Designing an antibody against TetD

How can an antibody grip a surface where exposed arginines lie beside aromatic and aliphatic side chains? Burying nonpolar groups is generally favorable, but any charge or backbone group stripped of water needs a new partner. That is the problem at this largely helical site on the TetD protein of transposon Tn10, from Enterobacteriaceae. All structures and outcomes here are computed predictions, plausible but untested by experiment.

The target sequence is: MNVSIKNNSDINDLARWIDDHLEMELSVDIVAKKAGYSKWYLQRLYKYVIGIPLGRYIRDSRLTNAAEELRSTTESVTTIAFKYQFDSQQTFTRAFTRRFGISPVAYRKLAKEEVRWNG

The starting antibody Fv is: VH: EVQLVQSGAEVKKPGASVKVSCKASGYDFTYYGTHWVRQAPGQGLEWIGYINLPIRLRTYRRKFQGRVTMTADTSTSTVYMELSSLRSEDTAVYYCARFLTTPDSLIGLDYWGQGTLVTVSS VL: DVQVTQSPSSLSASVGDRVTITCRSSQSLRDSDGNNLLSWYLHKPGKAPQLLIYEASNRASGVPDRFSGSGSGTDFTLTISSLQPEDFATYYCQQLLSSPRTFGQGTKVEIK

Co-folded model of the target and the binder:
Amino acid sequence: MNVSIKNNSDINDLARWIDDHLEMELSVDIVAKKAGYSKWYLQRLYKYVIGIPLGRYIRDSRLTNAAEELRSTTESVTTIAFKYQFDSQQTFTRAFTRRFGISPVAYRKLAKEEVRWNG
Amino acid sequence: EVQLVQSGAEVKKPGASVKVSCKASGYDFTYYGTHWVRQAPGQGLEWIGYINLPIRLRTYRRKFQGRVTMTADTSTSTVYMELSSLRSEDTAVYYCARFLTTPDSLIGLDYWGQGTLVTVSS
Amino acid sequence: DVQVTQSPSSLSASVGDRVTITCRSSQSLRDSDGNNLLSWYLHKPGKAPQLLIYEASNRASGVPDRFSGSGSGTDFTLTISSLQPEDFATYYCQQLLSSPRTFGQGTKVEIK
């Protein structure tokens, strides 16, 4: 796949925009419209430039931000799940555990204990 | 090709420290947890702890707390385990291993380093 | 902590034998989705451990079909249907439900 300097720059800009909008609806339609590419071309270009599929990037970025909120706030697991557009706490917990190997509740407990222990 | 390459064998005196390196290649090591496991002579496998880079979590088995520190250098794709206040019973082969997950499964320790022999003797 | 105990500690067998190793956990290894978080490993002297089975019953990539895992909750079994010369090794179970991620004490399979 041949990718121009402009295509590469556009996708890197889009990734930064996605990172700033993880709490909002980010359907392929919305993201493609923002980027100015067709849905199919965007998904191929995104995977080529970023190295992972667009949908996976969005999910994994949401889970990473959720982990930071679990560590740094007292918001409920349910509130955090819905904040990042998961359909339920159960769906969020499953995705989080499969991504990171630990449940959100267990992570919050251990992350808070680690901070106290080290600090 | 996924690989974990560890630093070479070490000989230490009691009370010293050792730092074992584990260089990852063939995958993005910041995406997964890295676990450390040891085997003392004539003994079974003993889990030491892990560093979970995606979520900045370090967890150590209680018997090692206060003596073990796990760190990473993202620029060299290397995980380190440092064990201090060494005793003769810390003589073992030390392994690093990748903890693999998929959307469907918690798989476990799928790729291992070759092991690093640490010998503690007076 | 969750403890896992293997049986037997050692066994002698011949090529072609069916070998069965058990692993018992001090508490259920079933997660909230019903998955049994137990893995099996093969370990030979001078080599790194090799993952054989994950989530109690799934073979890892590249593992021969003579290896199978079964069980649920607290009781798990690794079976080698027809032992081969390369299968003489020590086998370990590991629980993945919680930290510490404890291993069984090992089962040494020796040539008769």

HC and LC denote the antibody's heavy and light chains, each numbered sequentially. Every round is compared with the working design, the best so far.

Round 1 pairs HC Pro54Asp with HC Thr101Met. The proline, in CDR-H2, rests on target Phe100, while the threonine, in CDR-H3, hydrogen-bonds to the backbone of target Arg98 and Arg99. Is predicted binding up, down or flat? Down, so the starting design stays. The variant cannot be placed reliably, but a charge beside phenylalanine or the loss of the threonine hydroxyl could be responsible.

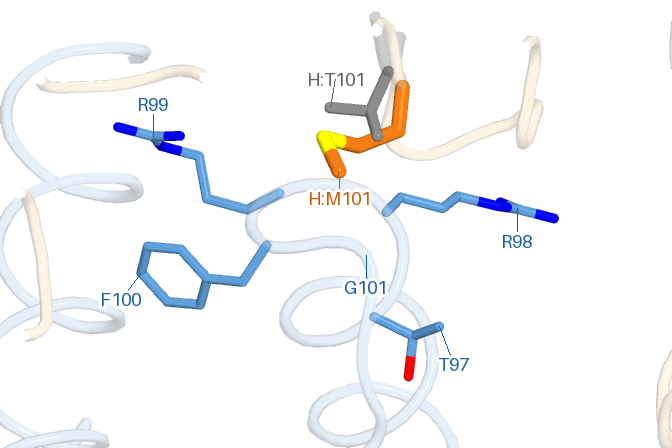
HC Thr101Met is overlaid on the earlier pose near target Arg98 and Arg99, with the old side chain gray, the new one orange and target residues blue. The close-ups each come from a single predicted structure, whose polar contacts are dashed; only those that persist from model to model count as bonds in the text.

Round 2 tries HC Asn52Tyr and HC Arg56Tyr. The asparagine hydrogen-bonds to the backbone of target Phe100, and the arginine forms a salt bridge with target Glu68, though close to the like charge of target Arg71. What is the expected effect on binding? Decline, and both are dropped. No trustworthy pose emerges. Two rings may crowd CDR-H2, and tyrosine cannot replace the salt bridge.

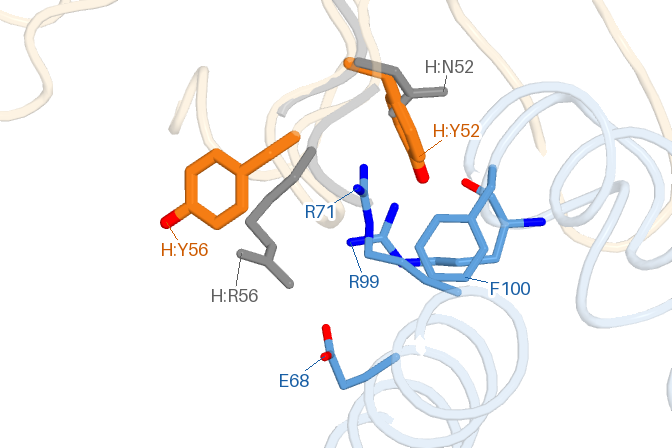
HC Asn52Tyr and Arg56Tyr are overlaid on the earlier pose near target Glu68, Arg71 and Phe100.

Round 3 combines HC Ile55Leu with HC Thr101Asp. The isoleucine nestles among target Ala67, Phe100 and Tyr107, and the threonine bonds to the target backbone. Is the variant predicted to bind more strongly? No, it appears weaker and is set aside. Its contacts are uncertain, but leucine branches differently, and charged aspartate cannot donate a side-chain hydrogen bond as threonine does.

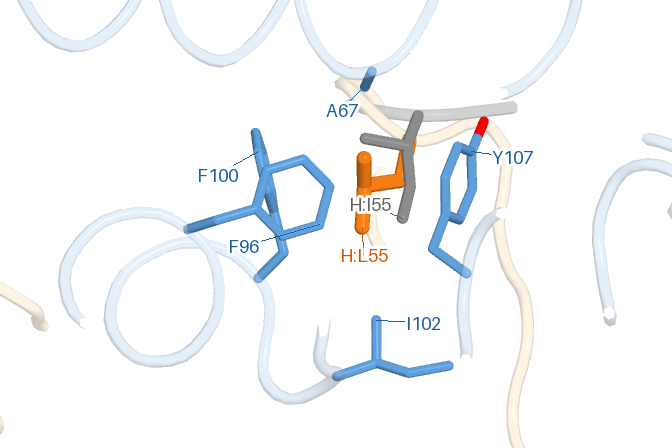
HC Ile55Leu is shown among target Ala67, Phe100 and Tyr107.

Round 4 makes HC Ile55Asn, HC Pro103Asn and LC Asn35Arg. The isoleucine occupies that nonpolar patch, the proline's backbone bonds to target Arg98, and the CDR-L1 asparagine grazes the same arginine. Does the variant gain or lose modelled affinity? It loses, and nothing is kept. With no dependable pose, the suspects include a polar group in a greasy patch and a positive charge facing another.

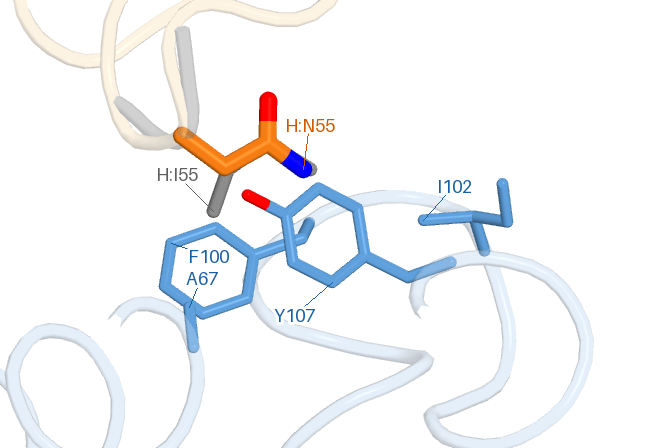
HC Ile55Asn is overlaid on the earlier pose near target Ala67, Phe100 and Tyr107.

Round 5 makes one substitution, HC Pro54Ile, at the proline lying against target Phe100. Might poorer binding be expected? No, it should bind better, and this becomes the working design. Isoleucine touches both Phe100 and Thr64 of the target, suggesting that a longer nonpolar side chain fills the space more fully. HC Tyr31 also gains contacts with target Arg56 and Asp60.

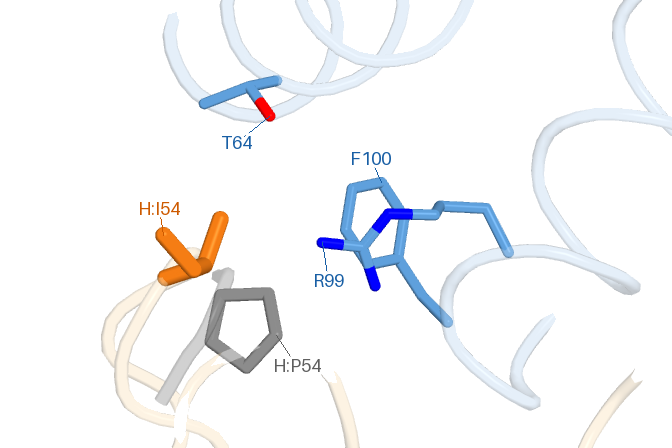
HC Pro54Ile is shown with target Thr64, Arg99 and Phe100.

Round 6 introduces LC Asn35Asp and LC Ser99Thr, whose old side chains only brush target Arg98 and Leu110, respectively. Is predicted binding unchanged? No, it goes up, and both carry forward. The aspartate forms salt bridges with target Arg94 and Arg98, the threonine remains marginal, and the HC Asp104 backbone gains a bond to target Arg94. Charge pairing is a plausible reason, although neither substitution is tested alone.

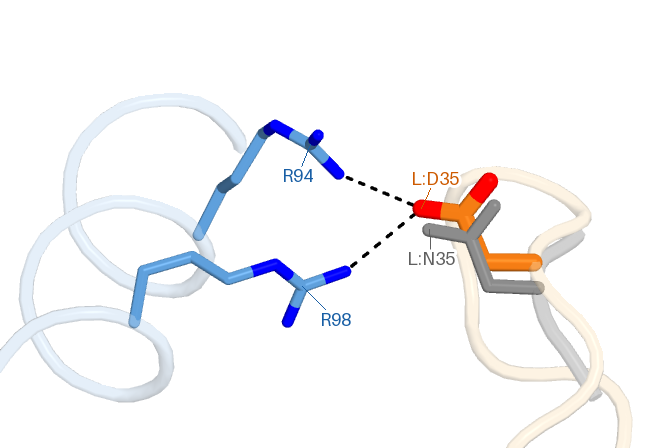
LC Asn35Asp is shown with target Arg94 and Arg98.

Round 7 alters CDR-H1 with HC Tyr31Asp and HC Gly33Gln. The tyrosine hydrogen-bonds to target Arg56 and Asp60 and leans on target Arg99, while the glycine has no stable contact. Does computed binding rise, fall or hold? It falls sharply, and the pair is discarded. The pose is unresolved, so lost tyrosine contacts and added bulk at the glycine are only candidate causes.

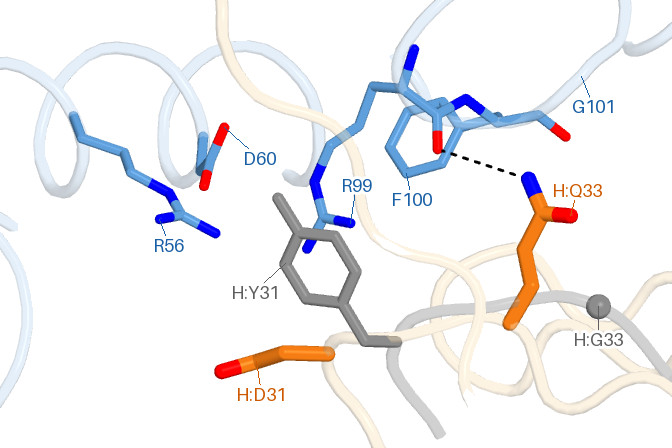
HC Tyr31Asp and Gly33Gln are shown with target Arg56, Asp60, Arg99 and Phe100.

Round 8 tests HC Gly33Gln alone, at that same unengaged glycine. Which word describes the predicted change in binding? Decline, and a large one, so glycine stays. Although no reliable structure results, glutamine is enough to do the damage in this setting, perhaps because it fits poorly among its neighbors.

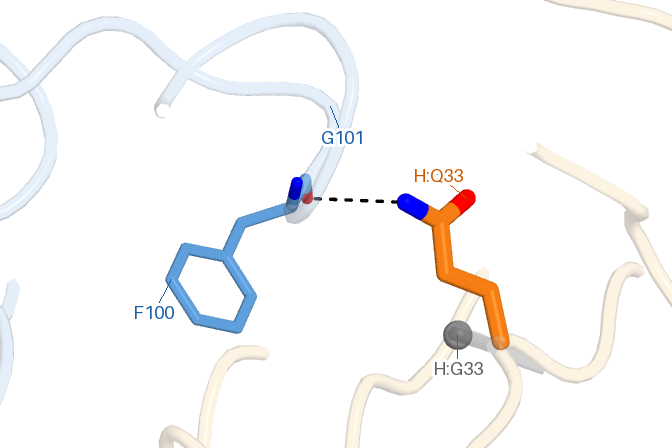
HC Gly33Gln is shown with target Phe100 and Gly101.

Round 9 joins HC Gly33Gln to HC Asn52Leu and LC Asp33Ser. The glycine has no partner, the asparagine now just skims target Phe100, and the aspartate forms a salt bridge with target Arg94. Is stronger binding predicted? No, it appears comparable, and the working design stands. Glutamine bonds to the backbone of target Arg99, leucine presses on target Phe100, and serine touches target Arg94 without pairing charges. HC Leu57 and Arg58 lose contacts with target Leu110 and Glu114. The accompanying substitutions seem to make glutamine tolerable.

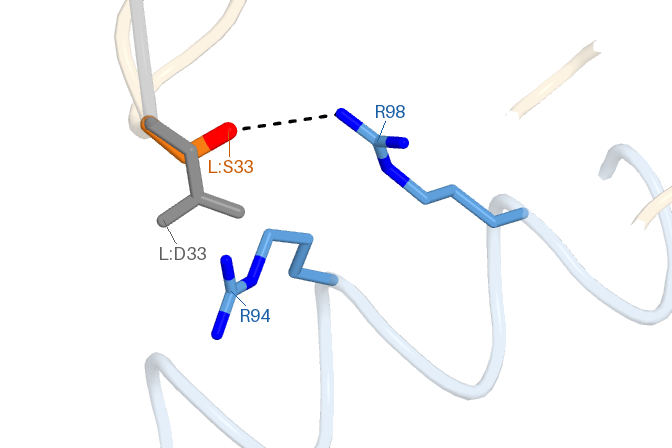
LC Asp33Ser is shown near target Arg94 and Arg98, with the old binder overlaid on the new pose.

Round 10 brings HC Tyr50Ile, HC Thr59Ile and LC Glu55Trp. The tyrosine grazes target Ile102, the threonine lies on target Leu110, and the glutamate pairs with target Arg98. Is modelled affinity gained or lost? Neither, it is about the same, and none is retained. HC Ile50 makes no lasting contact, HC Ile59 still meets target Leu110, and tryptophan lies against target Arg98. That packing may offset the lost salt bridge, though CDR-H3 contacts also shift.

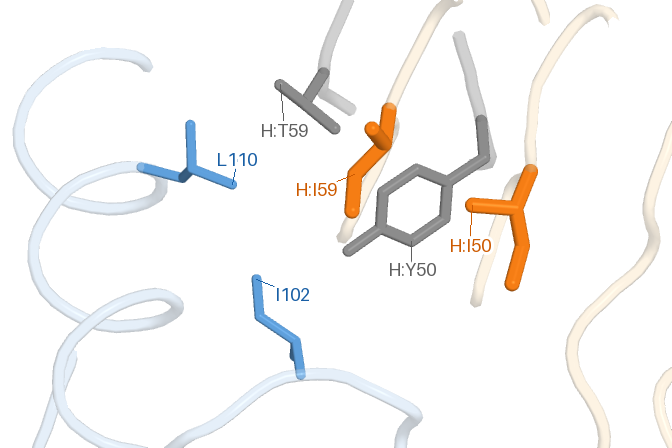
HC Thr59Ile and Tyr50Ile are shown with target Ile102 and Leu110.

Round 11 couples HC Phe29Ile with HC Gly33Gln. Neither old residue touches the target consistently. Might this variant bind more poorly? Yes, much poorer binding is expected, and it is rejected. There is no firm pose to interpret, but shrinking HC Phe29 apparently does not accommodate the glutamine.

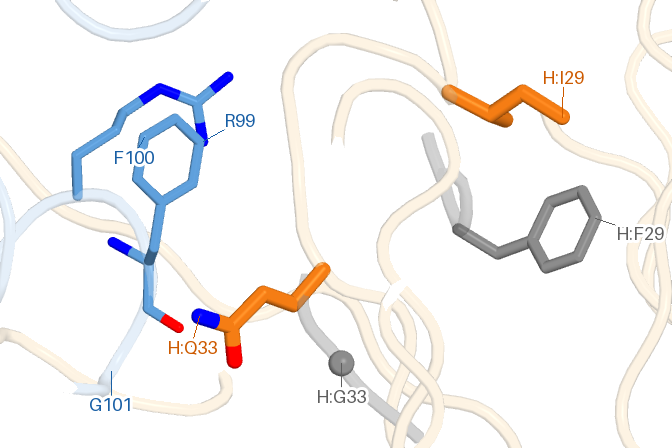
HC Gly33Gln and Phe29Ile are shown with target Arg99, Phe100 and Gly101.

Round 12 combines HC Tyr31Asp, Gly33Gln and Asn52Leu. The tyrosine engages target Arg56, Asp60 and Arg99, the glycine is unengaged, and the asparagine brushes target Phe100. Do these leave computed binding unchanged? No, it goes up, and all three enter the working design. Aspartate forms a salt bridge with target Arg99, glutamine bonds to the backbone of target Phe100 and Gly101, and leucine sits against that phenylalanine. Only HC Asn52Leu separates this variant from round 7, so leucine is decisive in this combination. It may seat the loops so that glutamine can reach its partners, which would also fit round 9.

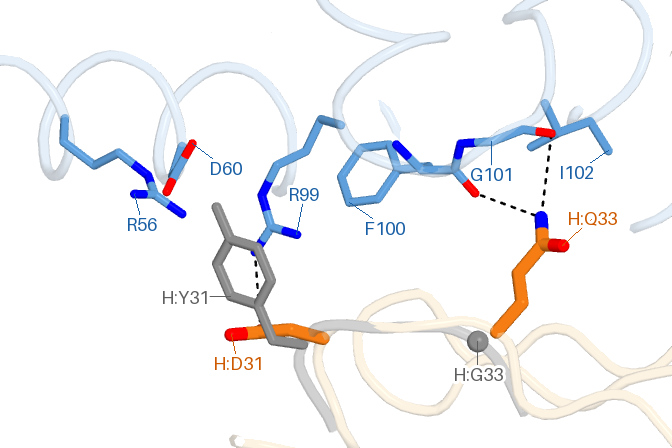
HC Tyr31Asp and Gly33Gln are shown with target Arg99, Phe100 and Gly101.

Round 13 makes HC Tyr50Trp and LC Arg101Thr. The tyrosine scarcely reaches target Ile102 and Leu110, and the CDR-L3 arginine bonds to the backbone of target Gly101. Is expected binding up, down or flat? Up, and both are adopted. Tryptophan settles on target Ile102, while the new threonine has no steady partner. HC Leu57 gains target Ala111 as HC Thr59 leaves target Leu110. The larger ring may help, as may removing a positive charge near an arginine-rich surface, and the two effects cannot be separated.

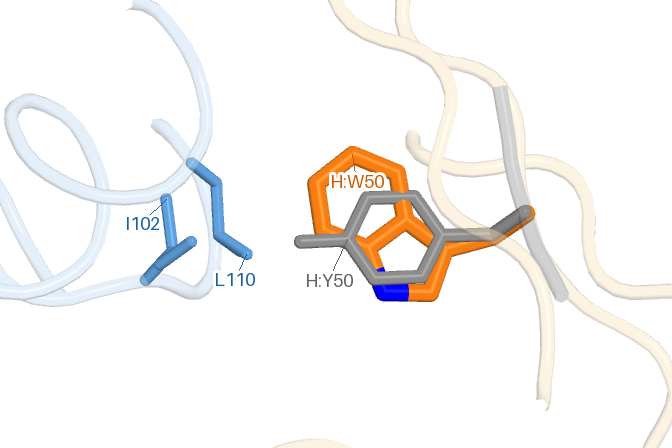
HC Tyr50Trp is shown with target Ile102 and Leu110.

Round 14 tries HC Ile55Met and LC Thr99Phe. The isoleucine fits against target Ala67, Phe100 and Tyr107, with its backbone bonded to target Arg71 and Tyr107, and the threonine skims target Leu110. What is the predicted consequence for binding? Decline, a steep one, so neither stays. Methionine additionally reaches target Phe96, but the bond to target Tyr107 disappears, and the new phenylalanine finds no stable contact. The LC even gains bonds elsewhere, so the contacts do not explain so large a loss.

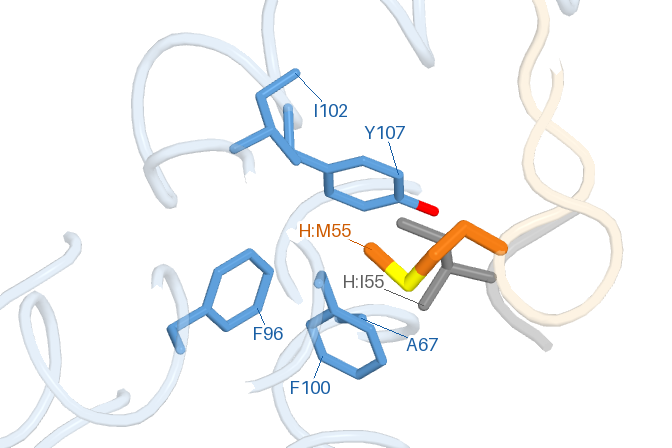
HC Ile55Met is shown among target Ala67, Phe96, Phe100 and Tyr107.

Round 15 makes HC Asp31Tyr and HC Trp50Tyr. The aspartate pairs with target Arg99, and the tryptophan covers target Ile102. Is this variant predicted to bind more strongly? No, it appears weaker, and the working design is kept. HC Tyr31 rests on target Arg99 without a salt bridge, HC Tyr50 hardly reaches target Ile102, and LC Asp35 loses its bridge to target Arg94. Reduced charge pairing and looser packing may both contribute.

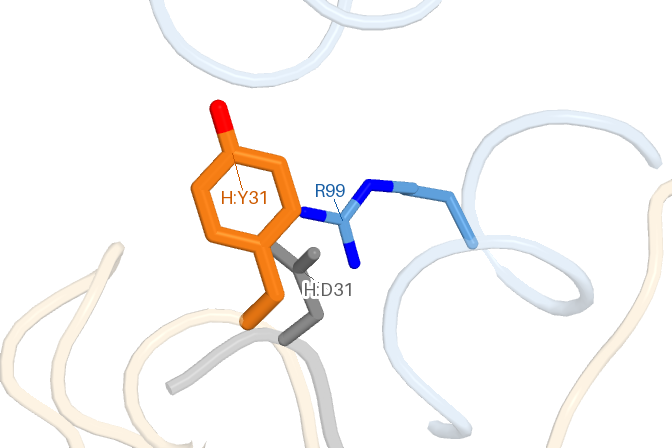
HC Asp31Tyr is shown with target Arg99.

The best design overall is that of round 13, predicted to bind far better than the start. It carries HC Tyr31Asp, Gly33Gln, Tyr50Trp, Asn52Leu and Pro54Ile, with LC Asn35Asp, Ser99Thr and Arg101Thr.

Its sequence is: VH: EVQLVQSGAEVKKPGASVKVSCKASGYDFTDYQTHWVRQAPGQGLEWIGWILLIIRLRTYRRKFQGRVTMTADTSTSTVYMELSSLRSEDTAVYYCARFLTTPDSLIGLDYWGQGTLVTVSS VL: DVQVTQSPSSLSASVGDRVTITCRSSQSLRDSDGDNLLSWYLHKPGKAPQLLIYEASNRASGVPDRFSGSGSGTDFTLTISSLQPEDFATYYCQQLLSTPTTFGQGTKVEIK

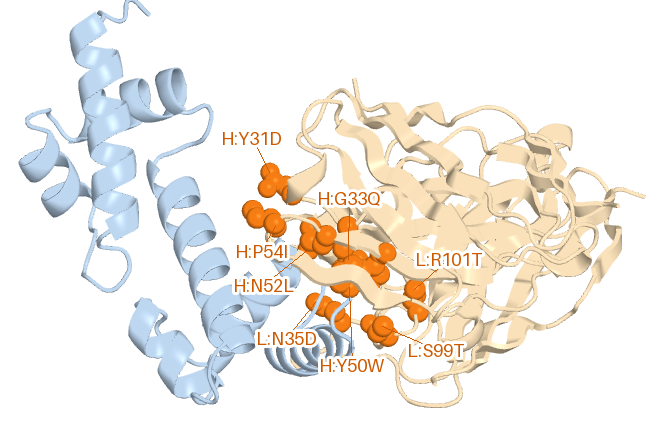
The whole final complex shows the target in pale blue, the binder in pale orange and side chains that differ from the start as orange spheres.

What does this target want from a binder? The predictions favor a nonpolar CDR-H2, with HC Leu52, Ile54 and Ile55 around target Phe100, HC Trp50 on target Ile102, and HC Leu57 against target Tyr107 and Leu110. Around that core they favor opposite charges. LC Asp31, Asp33 and Asp35 face target Arg94 and Arg98, HC Asp31 meets target Arg99, and HC Arg56 and Arg58 pair with target Glu68 and Glu114. Neutral hydrogen-bonding side chains, HC Gln33 and Thr101, suit the target backbone from Arg98 to Gly101.

The predictions argue against HC Gln33 unless HC Leu52 accompanies it. They also suggest caution about placing polar groups in the nonpolar core, adding positive charge near target Arg98, or replacing HC Ile55, Arg56 or Thr101, although each of those warnings rests on substitutions made in combination.